# Designing an antibody Fv against a HIRAN domain-containing protein

The target was a HIRAN domain-containing protein from an uncultured Abiotrophia species: MNSLQALPDRGLVNLLNQRGKTGDNLPLPFEQEIFLLEVQIAGTSHIDYIELTLTHMQVGDRLICRREPDNYHDEWAIRFYTLDGEPIGYIPKKQNQILARLMDAGKEIYGRYQSQEKRGDWLKVMVKVYMRD

The starting Fv, with each chain numbered sequentially, was: VH: EVQLQESGPSLVKPSQTLSLTCSVTGDSITSGYWSWIRKFPGNKLEYMGYIFFSGKTNYHPSLKSRISITRDTSKNQHYLQLSSVTTEDTATYYCANLRNGYWGEGTLVTVSA VL: DIVLTQSPATLSVTPGDSVSLSCRASQSFQILIHWYQQKSHESPRLLIKYDDQLMSGIPSRFSGSGSGTDFTLSINSVETEDFGMYFCQQHVVKPPTFGGGTKLEIK

This is the structural model for those sequences.
Amino acid sequence: MNSLQALPDRGLVNLLNQRGKTGDNLPLPFEQEIFLLEVQIAGTSHIDYIELTLTHMQVGDRLICRREPDNYHDEWAIRFYTLDGEPIGYIPKKQNQILARLMDAGKEIYGRYQSQEKRGDWLKVMVKVYMRD
Amino acid sequence: EVQLQESGPSLVKPSQTLSLTCSVTGDSITSGYWSWIRKFPGNKLEYMGYIFFSGKTNYHPSLKSRISITRDTSKNQHYLQLSSVTTEDTATYYCANLRNGYWGEGTLVTVSA
Amino acid sequence: DIVLTQSPATLSVTPGDSVSLSCRASQSFQILIHWYQQKSHESPRLLIKYDDQLMSGIPSRFSGSGSGTDFTLSINSVETEDFGMYFCQQHVVKPPTFGGGTKLEIK
């Protein structure tokens, strides 16, 4: 569903537009958050479980990305966790390799919760993926 | 308001099984994860294990051969069993929900002949 | 296991002093630190969660900061009720672990 070609969140675009409208008076923090892409979490397998795990999530809440290089199915696997360490699925395989290479090079990659929608027997969870400069 | 209360014997003989109950009010034990932590003399805190809302458990590797955490959802209680205790297991035992920072009052268990 | 190292082990201060308590994690896998206070004969009390989120009902003189492997609990203008033990804790990486504690005592 989600792809590398998903429309940007307008984080970076919005910042640049604000600078254009107000000149250079907007601060750019040294440890700037860089929006990379929005993904649908892959492998949400237990509706009851994941619904309860995500009950308290609000838009923008931070999610942890962790590399799983030993993953049997995918050496580029990156898993999402809540801030309490509960696994909630993966970055989709089709979107994960460049992110995995960035993480292996020491870049901090993380998610921010966007939305969830129940689709019959499964939960569609959207997350925006960021890199910290 | 969420309250947690530990109960069980305060004195256990070496080689026996330590058994404690955590009673939870104000929240369902099927809505989070519920941990056992102990504090040794000298103020060292040690995580022991938890039971997740799905019933799945996670145990500290050093205790895995001796620990069992179970629950009864109809009573809203979870239970600790620690087998083959020694005097080194003397501690104050707490049940807790680490996500929300809820802790019981703690119960001192002394292991002594 | 993630080892949390707290320093100093004991911190002696006069009421009104401002202090910082350190917690260092053995690994930087996006660890999030929670801070507890425990007074004699009481249960641990959560002060700060997720590095810097002050819990409801906790005085604003408490604050948390840090990232990576180095985390700090700050108490601005210590009050007599603040003396006791302070623990850092993480549960992002299983198993959950606690620091060894810092005792805050009156000078």

All structures and binding changes here are computational predictions, not experimental observations.

## The loops around target L83 and D84

The first design combined light-chain L32→N in CDR-L1 with light-chain Y50→M in CDR-L2, and was predicted to bind much more weakly than the starting baseline. Both original residues had rested against target L83, and Y50 had also packed against and hydrogen-bonded to target D84. Asparagine is a polar partner for a leucine, and methionine lacks tyrosine's hydroxyl, but no reliable binding pose emerged to check either explanation.

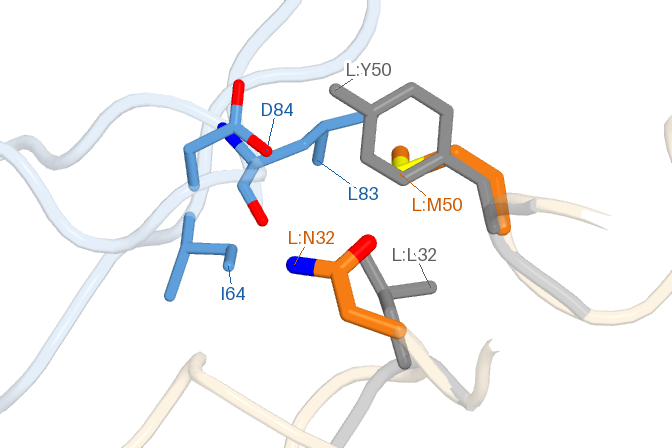
Light-chain Y50→M and L32→N overlaid on the earlier pose near target I64, L83 and D84, with old side chains gray, new ones orange and target residues blue. Throughout, dashed lines are the polar contacts of just the one model drawn; the discussion ignores those that don't recur across predictions.

With heavy-chain Y33→K (CDR-H1), light-chain D51→N (CDR-L2) and light-chain H91→Q (CDR-L3), the modelled interaction got far weaker. Y33 had only grazed target D84 and E86, D51 had made no lasting contact, and H91 had hydrogen-bonded to D84. The new complex could not be placed with confidence, leaving the responsible replacement unknown.

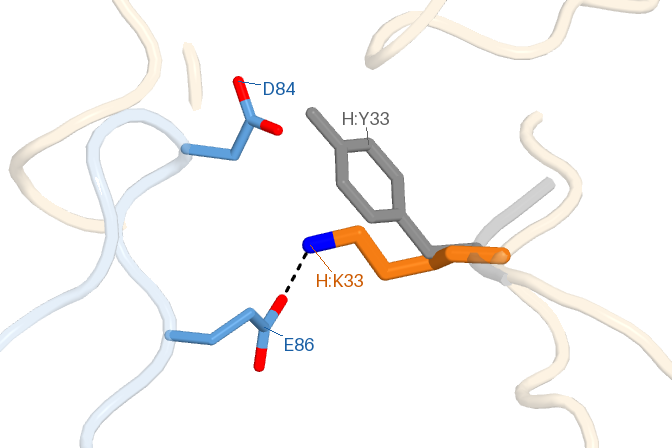
Heavy-chain Y33→K beside target D84 and E86.

## CDR-H2 and the surrounding loops

Next came heavy-chain F53→N and S54→Q in CDR-H2, with light-chain V92→H in CDR-L3. This design was predicted to bind far worse. F53 had lain across target Y49, L52 and T53, S54 against Y49, and V92 against target I64. Putting polar residues on two largely hydrophobic patches may have been costly, though the new pose was too uncertain to tell.

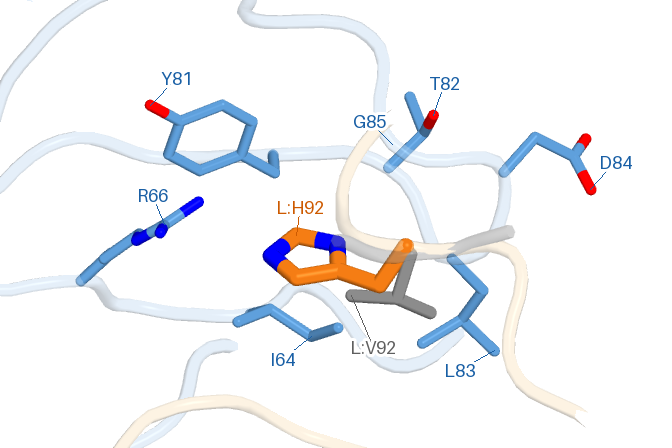
Light-chain V92→H near target I64, R66, L83 and D84.

Heavy-chain Y50→S and F52→Y in CDR-H2, together with heavy-chain R99→G in CDR-H3, also made the modelled interaction much weaker. Previously Y50 had brushed target E86, F52 had leaned on target Y49, and R99 had packed against target D84. Serine and glycine removed considerable bulk, and glycine a positive charge near an acid, but there was no dependable pose to show what mattered.

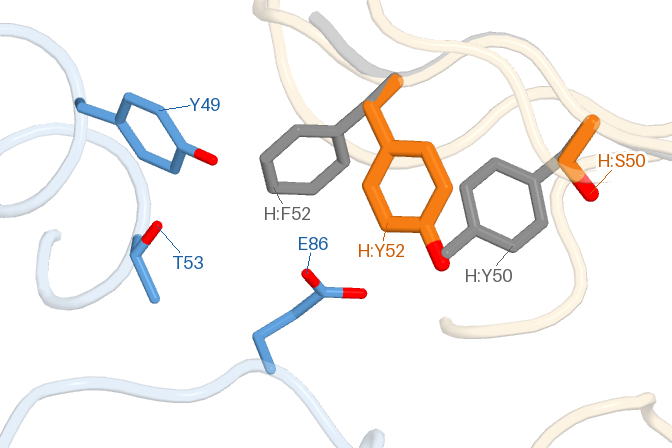
Heavy-chain F52→Y and Y50→S superimposed on the earlier pose near target Y49, T53 and E86.

A design with heavy-chain Y33→E, light-chain F29→D (CDR-L1) and light-chain Y50→T was predicted to bind much more weakly. Its placement was unresolved. Glutamate at a position bordering target D84 and E86 could have repelled them, and threonine was probably too short to reproduce Y50's contacts with target L83 and D84. F29 had scarcely touched target R66. The starting Fv remained the baseline.

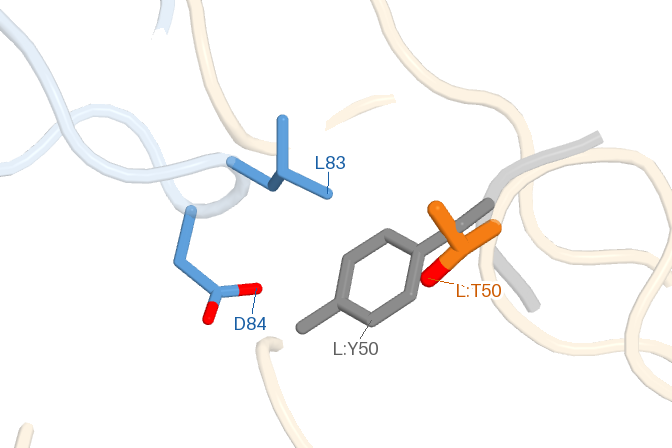
Light-chain Y50→T overlaid on the earlier pose beside target L83 and D84.

## Light-chain contacts from target R66 to D84

Light-chain F29→M, L32→V and H91→Q together were predicted to bind more tightly, and all three entered the baseline. Flexible M29 settled against target R66, which phenylalanine had only skimmed. V32 kept the hydrophobic contact with target L83, while Q91 retained the hydrogen bond to target D84 without histidine's packing. The closer fit at R66 was a plausible source of the gain, although no replacement was tested alone.

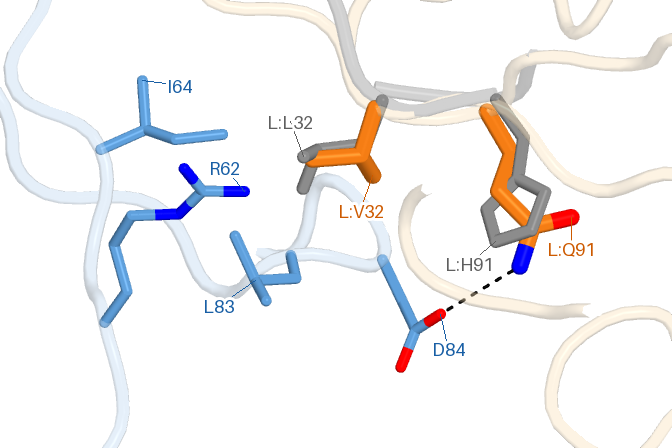
Light-chain H91→Q and L32→V near target R62, I64, L83 and D84.

## The heavy chain at the target helix

The modelled interaction got stronger with heavy-chain G32→D (CDR-H1) and F53→Y, and both were carried forward. Y53 covered target Y49, L52 and T53 as phenylalanine had, while neither residue at position 32 made a steady contact. Heavy-chain R99 even lost a salt bridge to target D84, so the contacts did not explain the improvement.

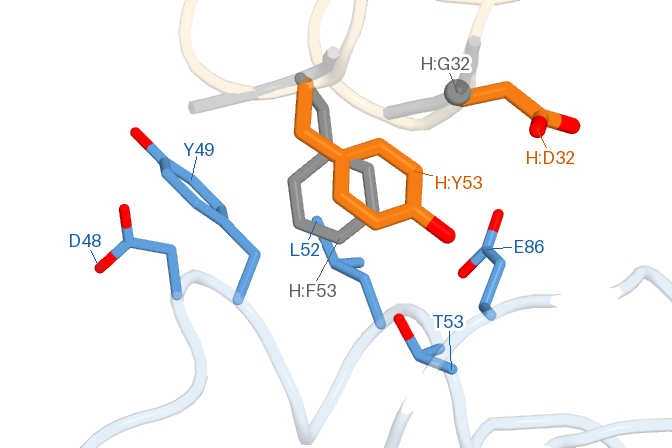
Heavy-chain F53→Y and G32→D near target Y49, L52 and T53.

Reversing one of these with heavy-chain Y53→F, while adding light-chain D51→E, gave a design predicted to bind worse. The ring kept its partners, and the longer E51 formed a salt bridge with target R62, which D51 had barely reached. Heavy-chain Y50 gained a hydrogen bond to target E86, and packing on target Y49 shifted from heavy-chain S54 to F52. The result was consistent with a preference for tyrosine at 53, but E51 could also have been responsible.

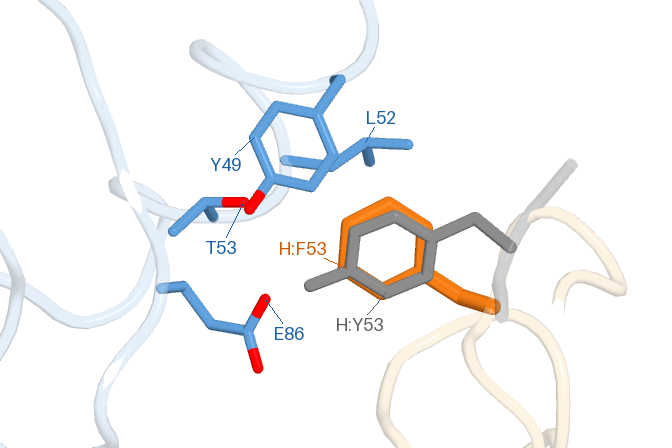
Heavy-chain Y53→F against target Y49, L52 and T53.

## Partners for target D84 and E86

Heavy-chain R99→K with light-chain Q91→Y was predicted to bind more weakly. K99 added a salt bridge to the packing that arginine had made on target D84, and Y91 both hydrogen-bonded to and packed against that aspartate. However, light-chain V92 moved from target L83 to G85. The bulky tyrosine may have nudged CDR-L3 away from a useful hydrophobic contact.

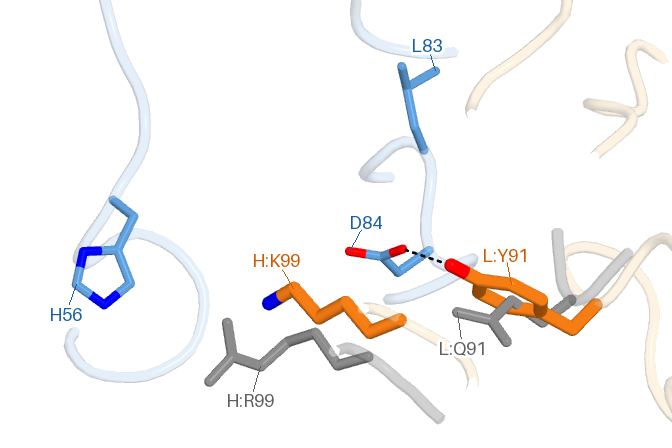
Light-chain Q91→Y and heavy-chain R99→K near target H56, L83 and D84.

The modelled interaction also got weaker with heavy-chain K56→R (CDR-H2) and light-chain Q91→K. K91 turned glutamine's hydrogen bond with target D84 into a salt bridge, and heavy-chain Y50 gained a hydrogen bond to target E86. But R56 lost the salt bridge that lysine had made with target D48. That loss, or the cost of burying a charge at 91, may have outweighed the gains.

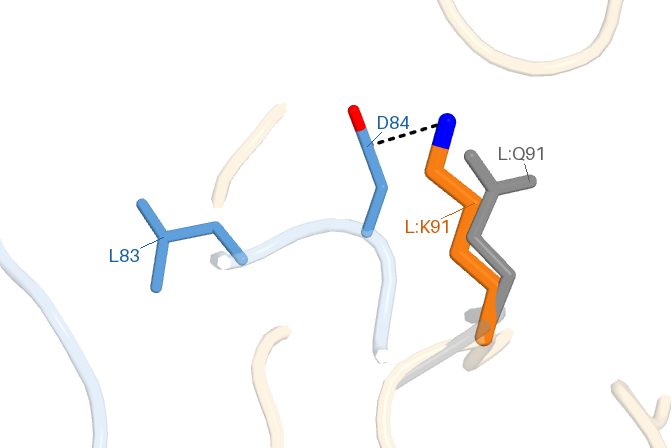
Light-chain Q91→K beside target L83 and D84.

Heavy-chain Y33→K returned, now with light-chain Y50→N, and the design was predicted to bind better. Where tyrosine had hardly touched the target, K33 hydrogen-bonded to the D84 backbone and made both packing contact and a salt bridge with E86. N50 stayed against target L83 but gave up tyrosine's contacts with D84. A positive charge between two acids probably compensated, although K33 had also appeared in the much weaker second design, so its context seemed to matter. Both replacements joined the baseline.

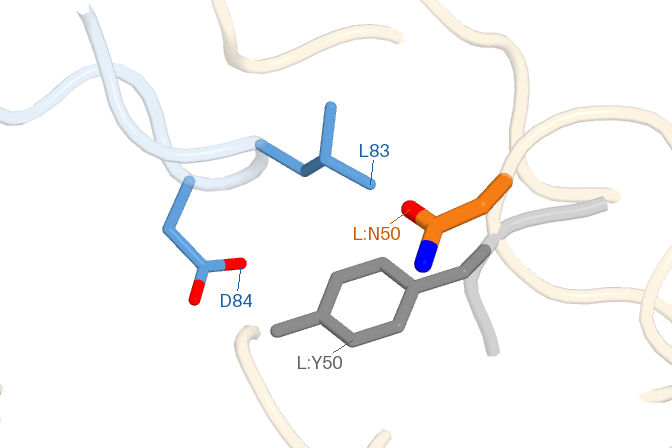
Light-chain Y50→N next to target L83 and D84.

## CDR-L3 and CDR-H3

Light-chain Q91→N and V92→E made the modelled interaction far weaker. The shorter N91 touched target D84 without glutamine's hydrogen bond. V92 had packed against target I64 and L83, with its backbone hydrogen-bonded to target R66, whereas E92 only skimmed that surface. A carboxylate likely suited this hydrophobic patch poorly, and a new salt bridge from heavy-chain K33 to D84 did not rescue the design.

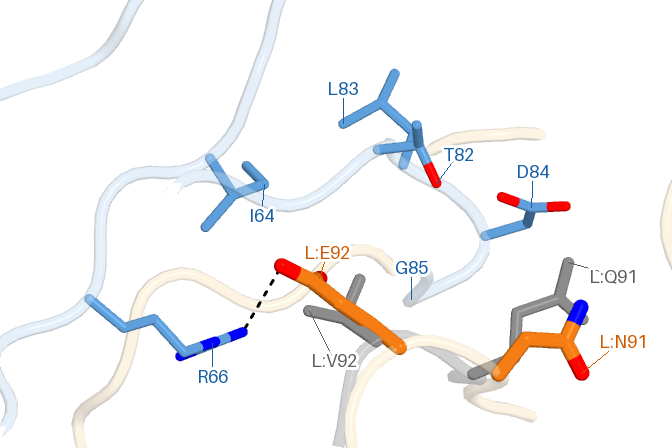
Light-chain V92→E and Q91→N near target I64, R66, L83 and D84.

A design carrying heavy-chain F52→L and R99→E was predicted to bind far worse. Leucine preserved the packing that F52 by then made on target E86. R99 had hydrogen-bonded to target H56 and packed against H56 and D84, but E99 lost those contacts and put a negative charge close to D84. The charge reversal was the likelier cause.

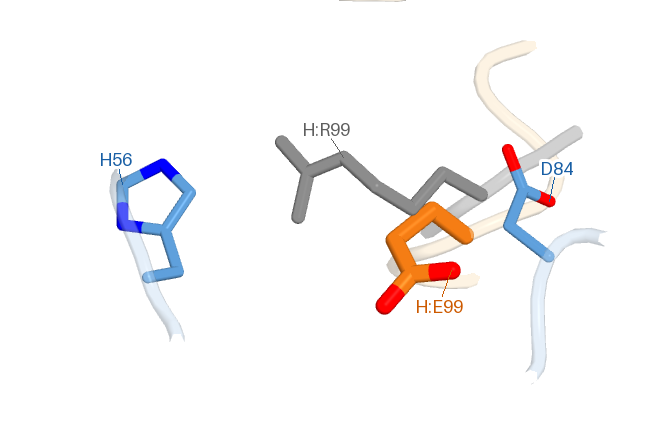
Heavy-chain R99→E near target H56 and D84.

## CDR-H2 and the CDR1 loops

With heavy-chain F52→A and light-chain V32→L, the Fv was predicted to bind more weakly. Alanine no longer reached target E86, while leucine touched target L83 as valine had. Elsewhere, heavy-chain S31 gained a backbone hydrogen bond to target H56, and heavy-chain K33 a salt bridge to target D84. But heavy-chain R99 lost its packing on D84, light-chain Q91 its hydrogen bond to D84, and light-chain N50 its contact with L83, suggesting a looser fit overall.

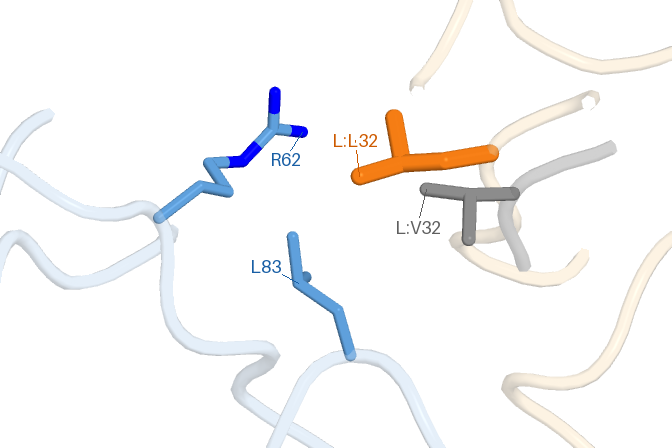
Light-chain V32→L near target R62 and L83.

Light-chain M29→G and P96→I (CDR-L3) weakened the modelled interaction too. Glycine offered target R66 a backbone hydrogen bond in place of methionine's packing, and position 96 made no persistent contact either way. Losing the methionine side chain may have hurt, as might greater loop flexibility from adding a glycine and removing a proline.

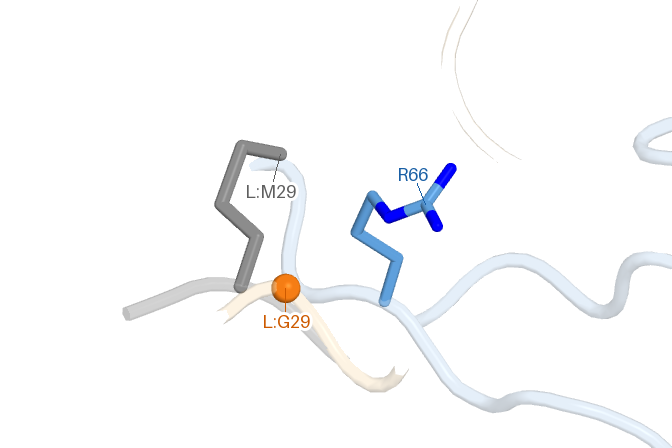
Light-chain M29→G beside target R66.

Heavy-chain S31→N (CDR-H1) and F52→H gave a design predicted to bind more tightly. N31 made a backbone hydrogen bond to target H56, where serine had no steady contact. H52 hydrogen-bonded to target E86 instead of merely packing on it, plausibly a better match for a carboxylate. Around target D84, heavy-chain K33 gained a salt bridge, light-chain Q91 traded its hydrogen bond for packing, and heavy-chain D32 brought a like charge close. Both replacements were kept.

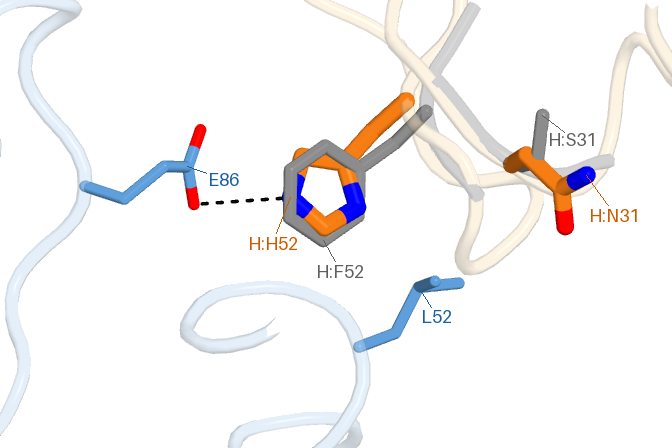
Heavy-chain F52→H and S31→N near target L52 and E86, with the old binder overlaid on the new pose.

## What this target wants from a binder

That last design was the best overall, with a confidently modelled interface, and was predicted to bind far better than the starting Fv. It carried heavy-chain N31, D32, K33, H52 and Y53, plus light-chain M29, V32, N50 and Q91.

Its sequence was: VH: EVQLQESGPSLVKPSQTLSLTCSVTGDSITNDKWSWIRKFPGNKLEYMGYIHYSGKTNYHPSLKSRISITRDTSKNQHYLQLSSVTTEDTATYYCANLRNGYWGEGTLVTVSA VL: DIVLTQSPATLSVTPGDSVSLSCRASQSMQIVIHWYQQKSHESPRLLIKNDDQLMSGIPSRFSGSGSGTDFTLSINSVETEDFGMYFCQQQVVKPPTFGGGTKLEIK

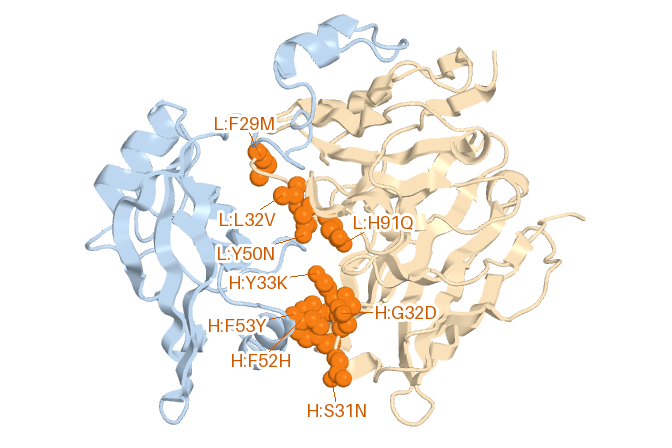
The final complex, with the target pale blue, the binder pale orange and side chains that differ from the start shown as orange spheres.

Because replacements came in groups, the preferences at single positions remained inferences. Around target D84 and E86, the predictions favored positive charges and hydrogen-bond donors: heavy-chain K33 between the acids, heavy-chain H52 at E86, heavy-chain R99 spanning D84 and target H56, and a neutral, medium-length light-chain Q91.

On the less polar surfaces, they favored an aromatic heavy-chain residue 53, with tyrosine finally covering target Y49, L52 and T53 and hydrogen-bonding to T53. Compact light-chain V32 and V92 suited the patch formed by target I64 and L83, with light-chain N50 alongside, and light-chain M29 suited target R66. Light-chain Q30, never varied, added hydrogen bonds to target R62 and the I109 backbone.

The predictions argued against glutamate at heavy-chain 33 or 99, polar or charged residues at light-chain 92, and stripping the side chains from heavy-chain 52 or light-chain 29. They also gave little support to adding salt bridges for their own sake, since several designs gained one and were still predicted to bind worse.